# Mutations in a minibinder against transcription elongation factor GreA

The target was the transcription elongation factor GreA from Fibrobacter: MAKTPCTQETYDKLVERYNFLKKIERPRVVDEMEEARKQGDLSENAEYHAAKEMLAHIDLELPKLEDQISNAIIVEFDANSDTVRFGATVTAKNLATKKEVVYQLVSPEGVDPMNGKISFKSPMGAAFMGKKRGETVEVVTPRGKNKFEIVDFK

The starting design was an 87-residue helical minibinder: SELEKEHEKVIKDNAEALIKYFKKLKFSEKEIRKVLDKALKLKGDDSKIRQMIKYINKVVKAIKMEPTEDNKELGEEYFYSMAELVN

Co-folded model of the target and the binder:
Amino acid sequence: MAKTPCTQETYDKLVERYNFLKKIERPRVVDEMEEARKQGDLSENAEYHAAKEMLAHIDLELPKLEDQISNAIIVEFDANSDTVRFGATVTAKNLATKKEVVYQLVSPEGVDPMNGKISFKSPMGAAFMGKKRGETVEVVTPRGKNKFEIVDFK
Amino acid sequence: SELEKEHEKVIKDNAEALIKYFKKLKFSEKEIRKVLDKALKLKGDDSKIRQMIKYINKVVKAIKMEPTEDNKELGEEYFYSMAELVN
Repeated sequence: MAKTPCTQETYDKLVERYNFLKKIERPRVVDEMEEARKQGDLSENAEYHAAKEMLAHIDLELPKLEDQISNAIIVEFDANSDTVRFGATVTAKNLATKKEVVYQLVSPEGVDPMNGKISFKSPMGAAFMGKKRGETVEVVTPRGKNKFEIVDFK
Repeated sequence: SELEKEHEKVIKDNAEALIKYFKKLKFSEKEIRKVLDKALKLKGDDSKIRQMIKYINKVVKAIKMEPTEDNKELGEEYFYSMAELVN
């Protein structure tokens, strides 16, 4: 079982979501399903089928959250670091296109490139790790080489 | 398990589209197939299986996006995350 670094904030959000689903939402949906069941014919009962679908989604999410929580290792983010660290939000300028990109370096569980979250182990994430403001980094992918300047991070 | 059945289905249903997409990003077909084959062999590790399903669903969404340089960077990051997960 592989342990994954995460921030305290991410861990707390996972626990909060887990507790909400387990202690509040799931019991409420079960009650809703039972009340709908008491109203008659289950095959034509839209309220019963909607509740059943909601319960199925909750039961898929709960084990995912439990696994993420149990595999998490909390790594404190050092906001005062003068180098890019795990959890940092990096602003970098692509020197060829002159466009700025903003990425937060996260663990695999938090990866969501569409929302600016990339793995600290990917070629881009790894290239940013440990760099200082103003440093130029080269990121190599099968599509080519891209040079970025670290503009800022926090 | 129902999770393992869903996982296998998600990979098999999307395999051709995923291979075509990542080839457009210049990843070798051999490397892409290796990652997908390793993904199919994920068993007994529910957290990894759930994460792989999430990545695949996000890539399927990305396939429909305009192929700008930013969107190609997104695709690359998803591939590296999938590869890391099965490594």

All structures and effects described here were computed, and none was confirmed by experiment.

## The site

In the starting model, binder helix 4 supplied most of the interface. Its L74 and Y78 rested on P113 and M114 in a target loop, while Y55, from binder helix 3, covered the neighbouring V111. Binder E77 lay against target P113 and I118 and hydrogen-bonded to S122. Farther along, binder Y80 met target P123, and binder E84 touched target P108 and hydrogen-bonded to S119.

Another patch centred on target R143, which formed salt bridges with binder E69 and E76 and lay near the similarly charged binder K72. Binder L25, K26 and F27 gathered around target P142 and R143.

Each variant was made from the best design so far, called the reference, and compared with it. Mutations always refer to the binder.

## Variant 1: E73->D

Predicted affinity was lower with E73->D in helix 4. The glutamate had only grazed the target around Y103 and R143, whereas the shorter aspartate formed a salt bridge with R143. That apparently favourable contact left the loss unexplained, and the starting design remained the reference.

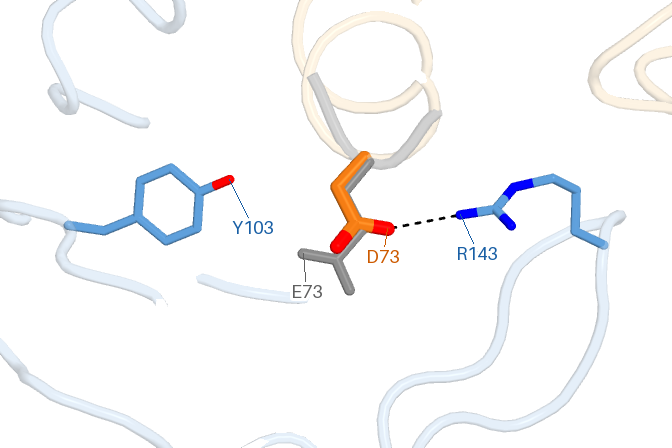
E73->D near target Y103 and R143, with the old binder laid onto the new pose, the old side chain gray, the new one orange and target residues blue. Each close-up shows one of several predicted models, with close polar atoms joined by dashes; some don't hold up in repeat predictions, and the text doesn't count them.

## Variant 2: D46->T and R50->W

Together, D46->T and R50->W in helix 3 were expected to hurt. Neither original residue had a steady target contact, and the variant could not be placed reliably, so the contacts offered no explanation.

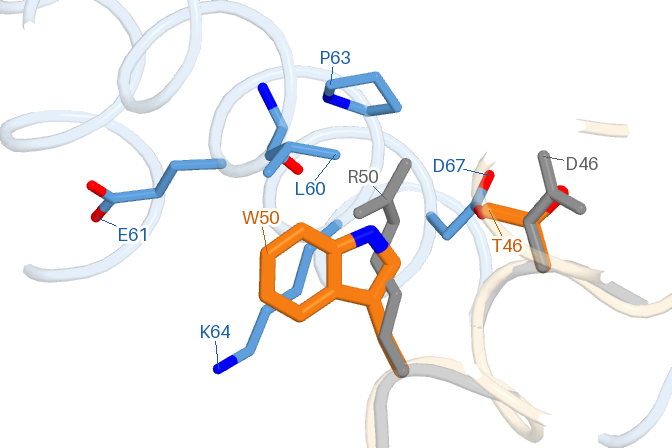
D46->T and R50->W, overlaid on the reference pose near target E61, P63 and K64.

## Variant 3: S47->F and E77->F

Computed binding went down with S47->F in helix 3 and E77->F in helix 4. Binder S47 had no consistent partner, but E77 had hydrogen-bonded to target S122, which a phenylalanine side chain cannot do. The ring may have fitted poorly there, although the pose was uncertain and either mutation could have been responsible.

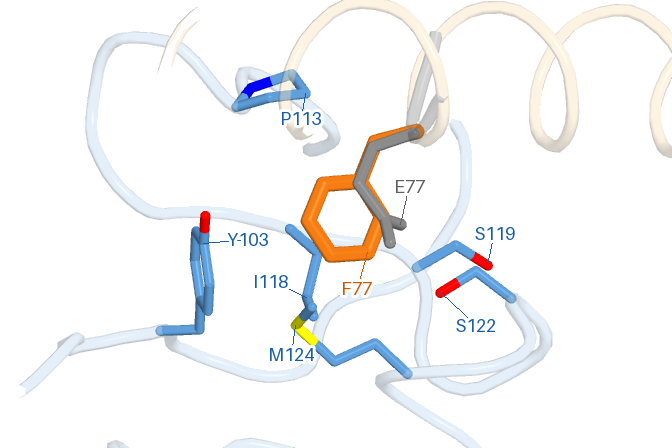
E77->F, overlaid on the reference pose near target P113, I118 and S122.

## Variant 4: F27->K and E73->V

Combining F27->K in a loop with E73->V in helix 4 gave much lower predicted affinity. Binder F27 had rested on target P142, while E73 had made only glancing contacts. Aromatic rings pack well against proline, so losing that pairing was a plausible cost, but no dependable pose emerged to support it.

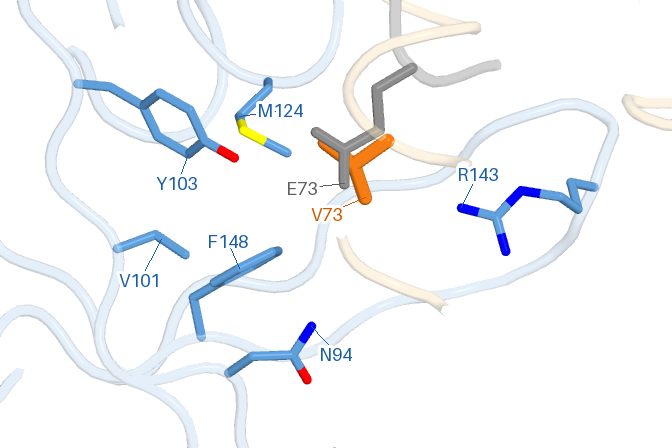
E73->V among target V101, Y103, M124 and F148.

## Variant 5: L25->E and Y78->I

L25->E in helix 1 and Y78->I in helix 4 were expected to hurt badly. Binder L25 had leaned on target R143, and binder Y78 had covered target P113 and M114. The new arrangement was unresolved, but nonpolar packing could have suffered at either patch.

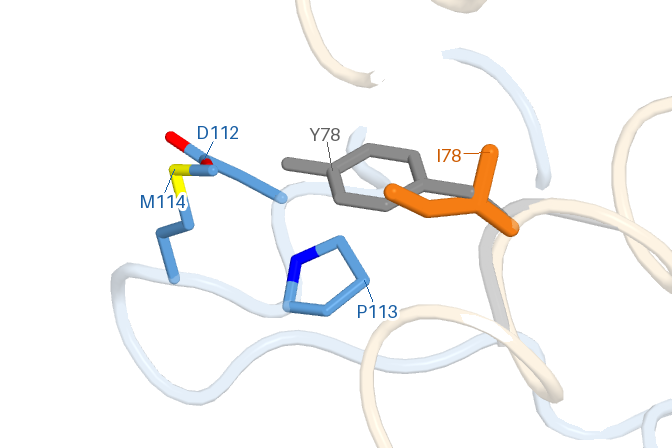
Y78->I, overlaid on the reference pose beside target D112, P113 and M114.

## Variant 6: R50->Y and Y78->K

With R50->Y and Y78->K, computed binding fell steeply. Binder R50 had lacked a stable contact, whereas the lysine at 78 replaced a ring lying on target P113 and M114. This further loss suggested that Y78 mattered, though the pose was again unreliable and the tyrosine had not been changed alone.

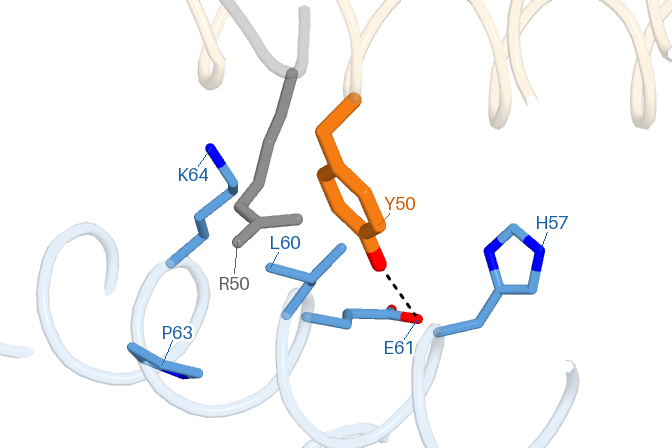
R50->Y near target H57, L60, E61 and K64.

## Variant 7: K58->D

Predicted affinity was much higher with K58->D in helix 3. The lysine had hardly reached target D112 and M114. The aspartate packed against M114, and binder K72 no longer sat close to target R143. Both changes may have helped, but the aspartate also brought its negative charge near that of target D112, so the contacts did not fully explain the gain. This variant became the reference.

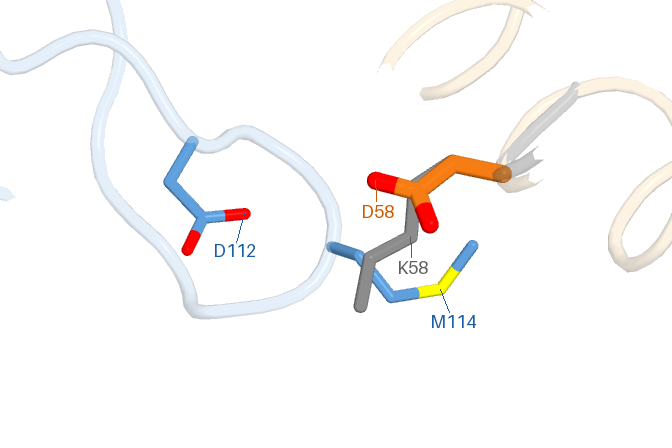
K58->D beside target D112 and M114, with the old binder laid onto the new pose.

## Variant 8: Y80->F

Y80->F in helix 4 left computed binding about the same. Phenylalanine kept the contact with target P123 and added one with T141, suggesting that the tyrosine hydroxyl contributed little. The reference kept Y80.

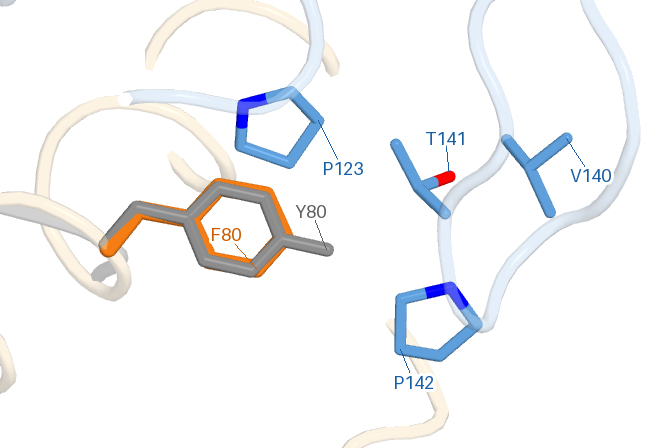
Y80->F next to target P123, V140, T141 and P142.

## Variant 9: E77->K and S81->Y

The helix 4 pair E77->K and S81->Y sharply lowered predicted affinity. Binder E77 had fitted against target P113, I118 and S122, while binder S81 had skimmed target V111 and P113. A reversed charge or an added ring could have disturbed this area, but the variant's placement was too uncertain to tell.

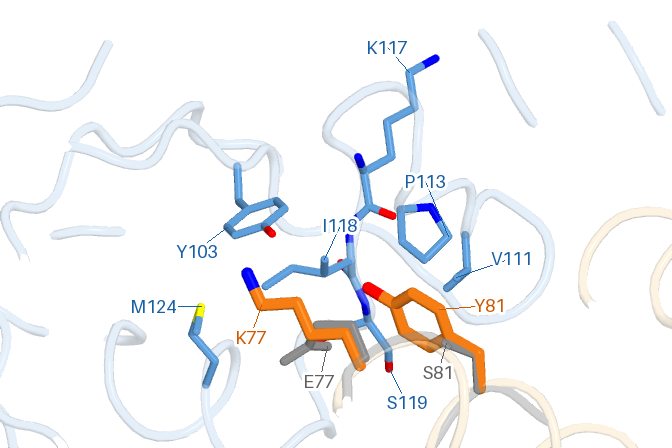
E77->K and S81->Y, overlaid on the reference pose near target V111, P113 and I118.

## Variant 10: D45->L and D58->V

Computed binding dropped a long way with D45->L in a loop and D58->V in helix 3. Leucine preserved the packing of binder D45 on target K64, but valine all but lost the contact with target M114. Binder Q51 also lost a hydrogen bond to the backbone of target P108. Position 58 seemed the likelier cause, though it was not isolated.

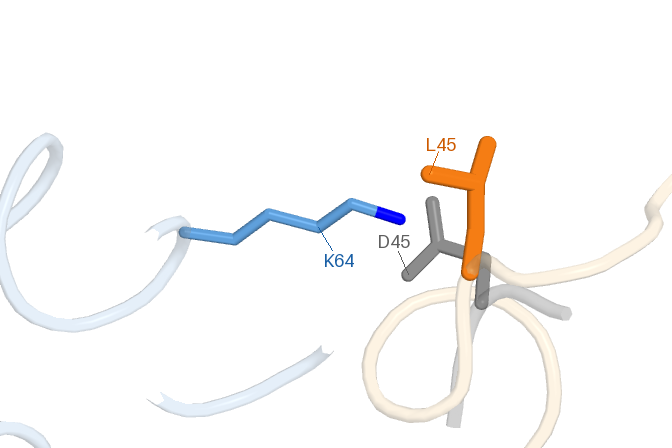
D45->L beside target K64.

## Variant 11: D46->I

D46->I in helix 3 was expected to make little difference. The aspartate had hydrogen-bonded to target H57 while lying near the negatively charged E61, and isoleucine packed against both. Relief of repulsion may have offset the lost hydrogen bond. The mutation was not kept.

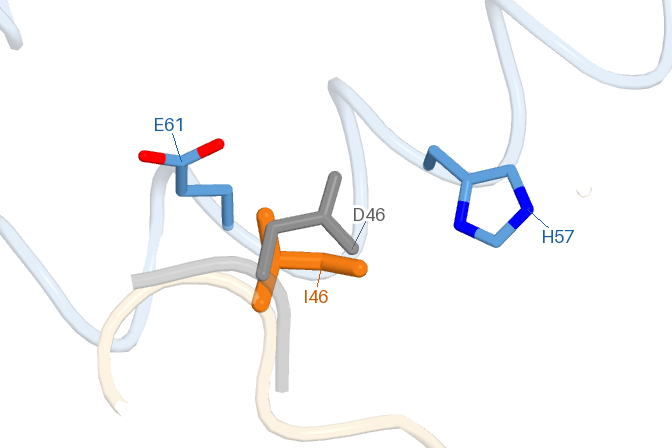
D46->I with target H57 and E61.

## Variant 12: S81->R

Predicted affinity was essentially unchanged by S81->R. Where serine had scarcely touched the target, arginine packed on P108 and V111 and hydrogen-bonded to the P108 backbone. However, binder Q51 lost its own bond to that backbone, and binder S1 and D46 lost packing, so the changes may have cancelled. S81 stayed in the reference.

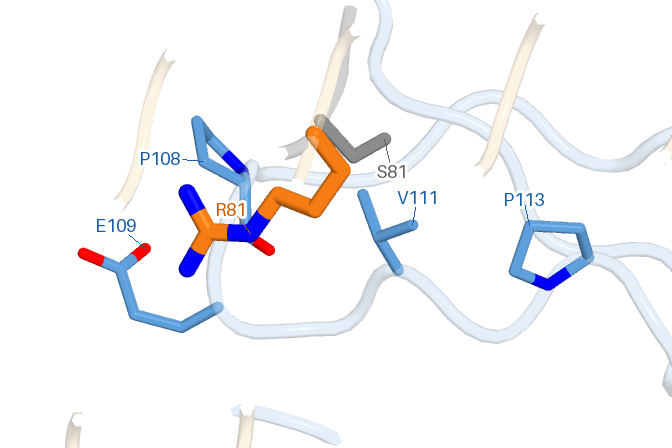
S81->R near target P108, E109, V111 and P113.

## Variant 13: Y55->F and S81->A

Computed binding went up with Y55->F and S81->A. Each removed a hydroxyl with little change in contacts: binder F55 still lay on target V111, and binder A81 only brushed it. Less polar side chains may have suited this nonpolar surface, and alanine may have stabilized helix 4. Both were carried forward, their separate contributions unknown.

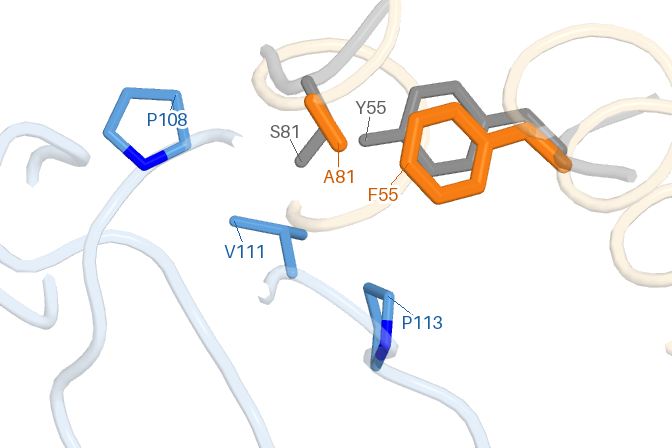
Y55->F and S81->A around target P108, V111 and P113.

## Variant 14: E77->P

On its own, E77->P was expected to hurt severely. Proline still touched target P113 but gave up the packing on I118 and the hydrogen bond to S122. Because proline lacks the backbone amide hydrogen used in helical bonding, it may also have distorted helix 4.

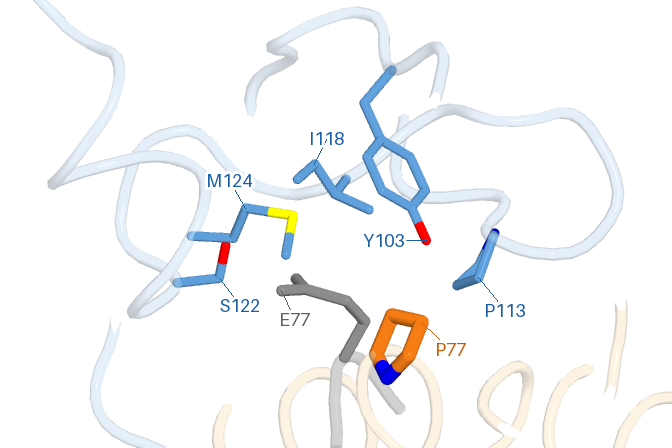
E77->P facing target P113, I118 and S122.

## Variant 15: R50->A and D58->K

Predicted affinity was lower with R50->A and D58->K. Alanine removed a positive charge near target R17 and packed on target K64, while lysine exchanged packing on target M114 for a salt bridge with D112. The better-looking charge pairing could not explain the result, which nevertheless agreed with the earlier preference for aspartate at binder position 58.

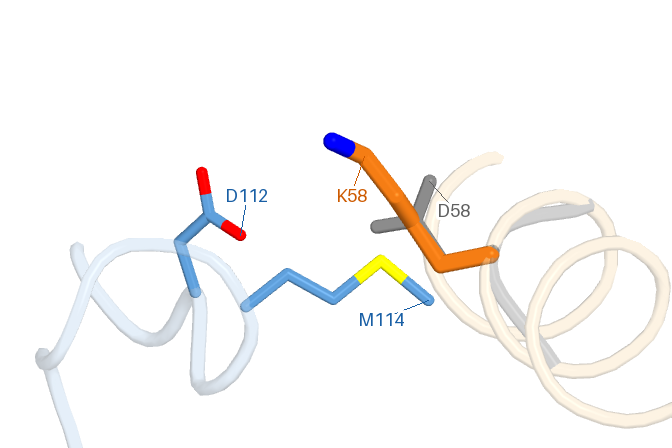
D58->K beside target D112 and M114, with the old binder laid onto the new pose.

## Variant 16: E73->I and E77->N

E73->I and E77->N together were expected to help. Binder position 73 traded a hydrogen bond to target N94 and packing on F148 for packing on N146, which also gained a hydrogen bond from binder E76. Binder N77 kept the contact with target P113 but not those with I118 and S122, so the S122 bond appeared dispensable here. The contacts at target N146 may have compensated, but neither mutation could be credited alone. Both entered the reference.

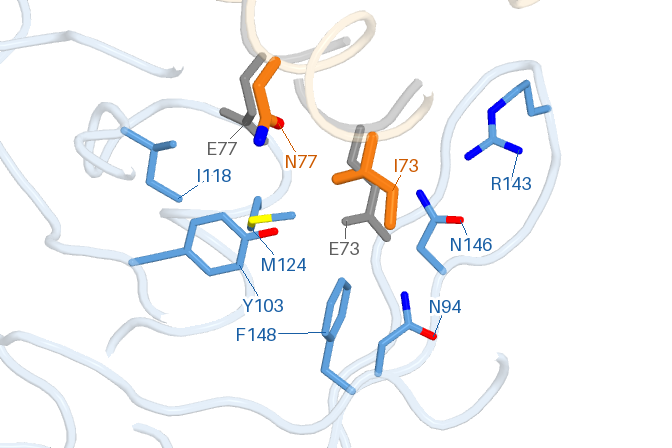
E73->I and E77->N among target N94, I118, N146 and F148.

## Variant 17: D70->L

Computed binding held about level with D70->L in helix 4. The aspartate had sat at the fringe of target N94, T97, K99 and V101, and leucine settled onto V101. This extra nonpolar contact apparently added little, and D70 was retained.

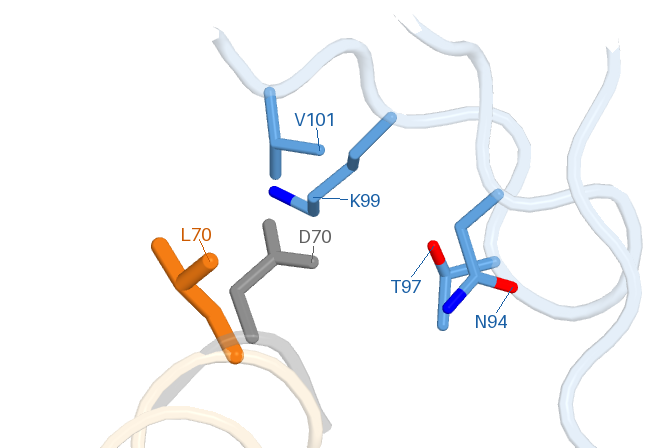
D70->L near target N94, T97, K99 and V101.

## Variant 18: I73->T and A81->I

With I73->T and A81->I, predicted affinity was far lower. Threonine largely withdrew from target N146, while binder I81 packed on target V111 and P113. Binder E84 lost its contacts with target P108 and S119. Weaker packing at 73 or a helix shifted by the branched residue at 81 could have been responsible. Size alone seemed an unlikely explanation at 81, where arginine had been tolerated.

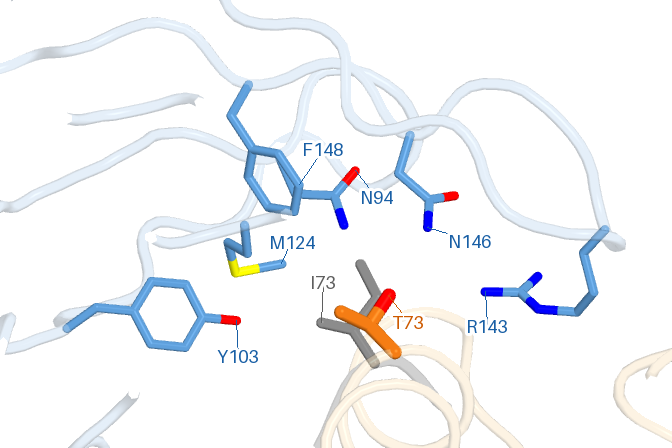
I73->T among target Y103, M124, R143 and N146.

## The final design

Variant 16 was the best overall, carrying Y55->F, K58->D, E73->I, E77->N and S81->A. Its modelled interface was confident, and its predicted affinity was much higher than that of the start.

Its sequence was: SELEKEHEKVIKDNAEALIKYFKKLKFSEKEIRKVLDKALKLKGDDSKIRQMIKFINDVVKAIKMEPTEDNKILGENYFYAMAELVN

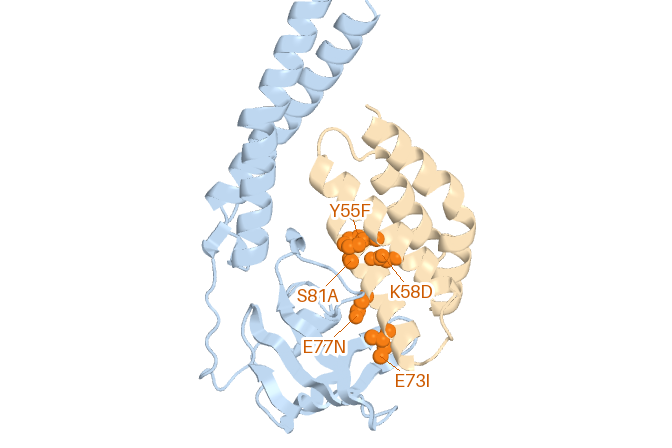
The whole final complex, with the target pale blue, the binder pale orange and side chains that differ from the start as orange spheres.

## What this target wants from a binder

The predictions favoured nonpolar cover for target V111, P113 and M114, supplied by binder F55, L74 and Y78, with a small alanine nearby at 81. Aromatic rings at binder positions 27 and 80 lay on target P142 and P123, and either tyrosine or phenylalanine served at 80. Acidic binder E69 and E76 paired with target R143, and binder E84 bonded to target S119, although these positions were never varied.

The clearest predicted preference was for aspartate over lysine at binder position 58, beside target M114, despite the nearby D112. Isoleucine at binder 73 and asparagine at 77 were favoured as a pair, while added hydrophobic contact at 46 or 70 brought no clear benefit.

The predictions argued against proline at 77 and aspartate at 73. Less directly, through paired mutations, they disfavoured removing the rings at 27 or 78, placing valine at 58, valine or threonine at 73, phenylalanine or lysine at 77, or tyrosine or isoleucine at 81. A new salt bridge alone was a poor guide to higher predicted affinity.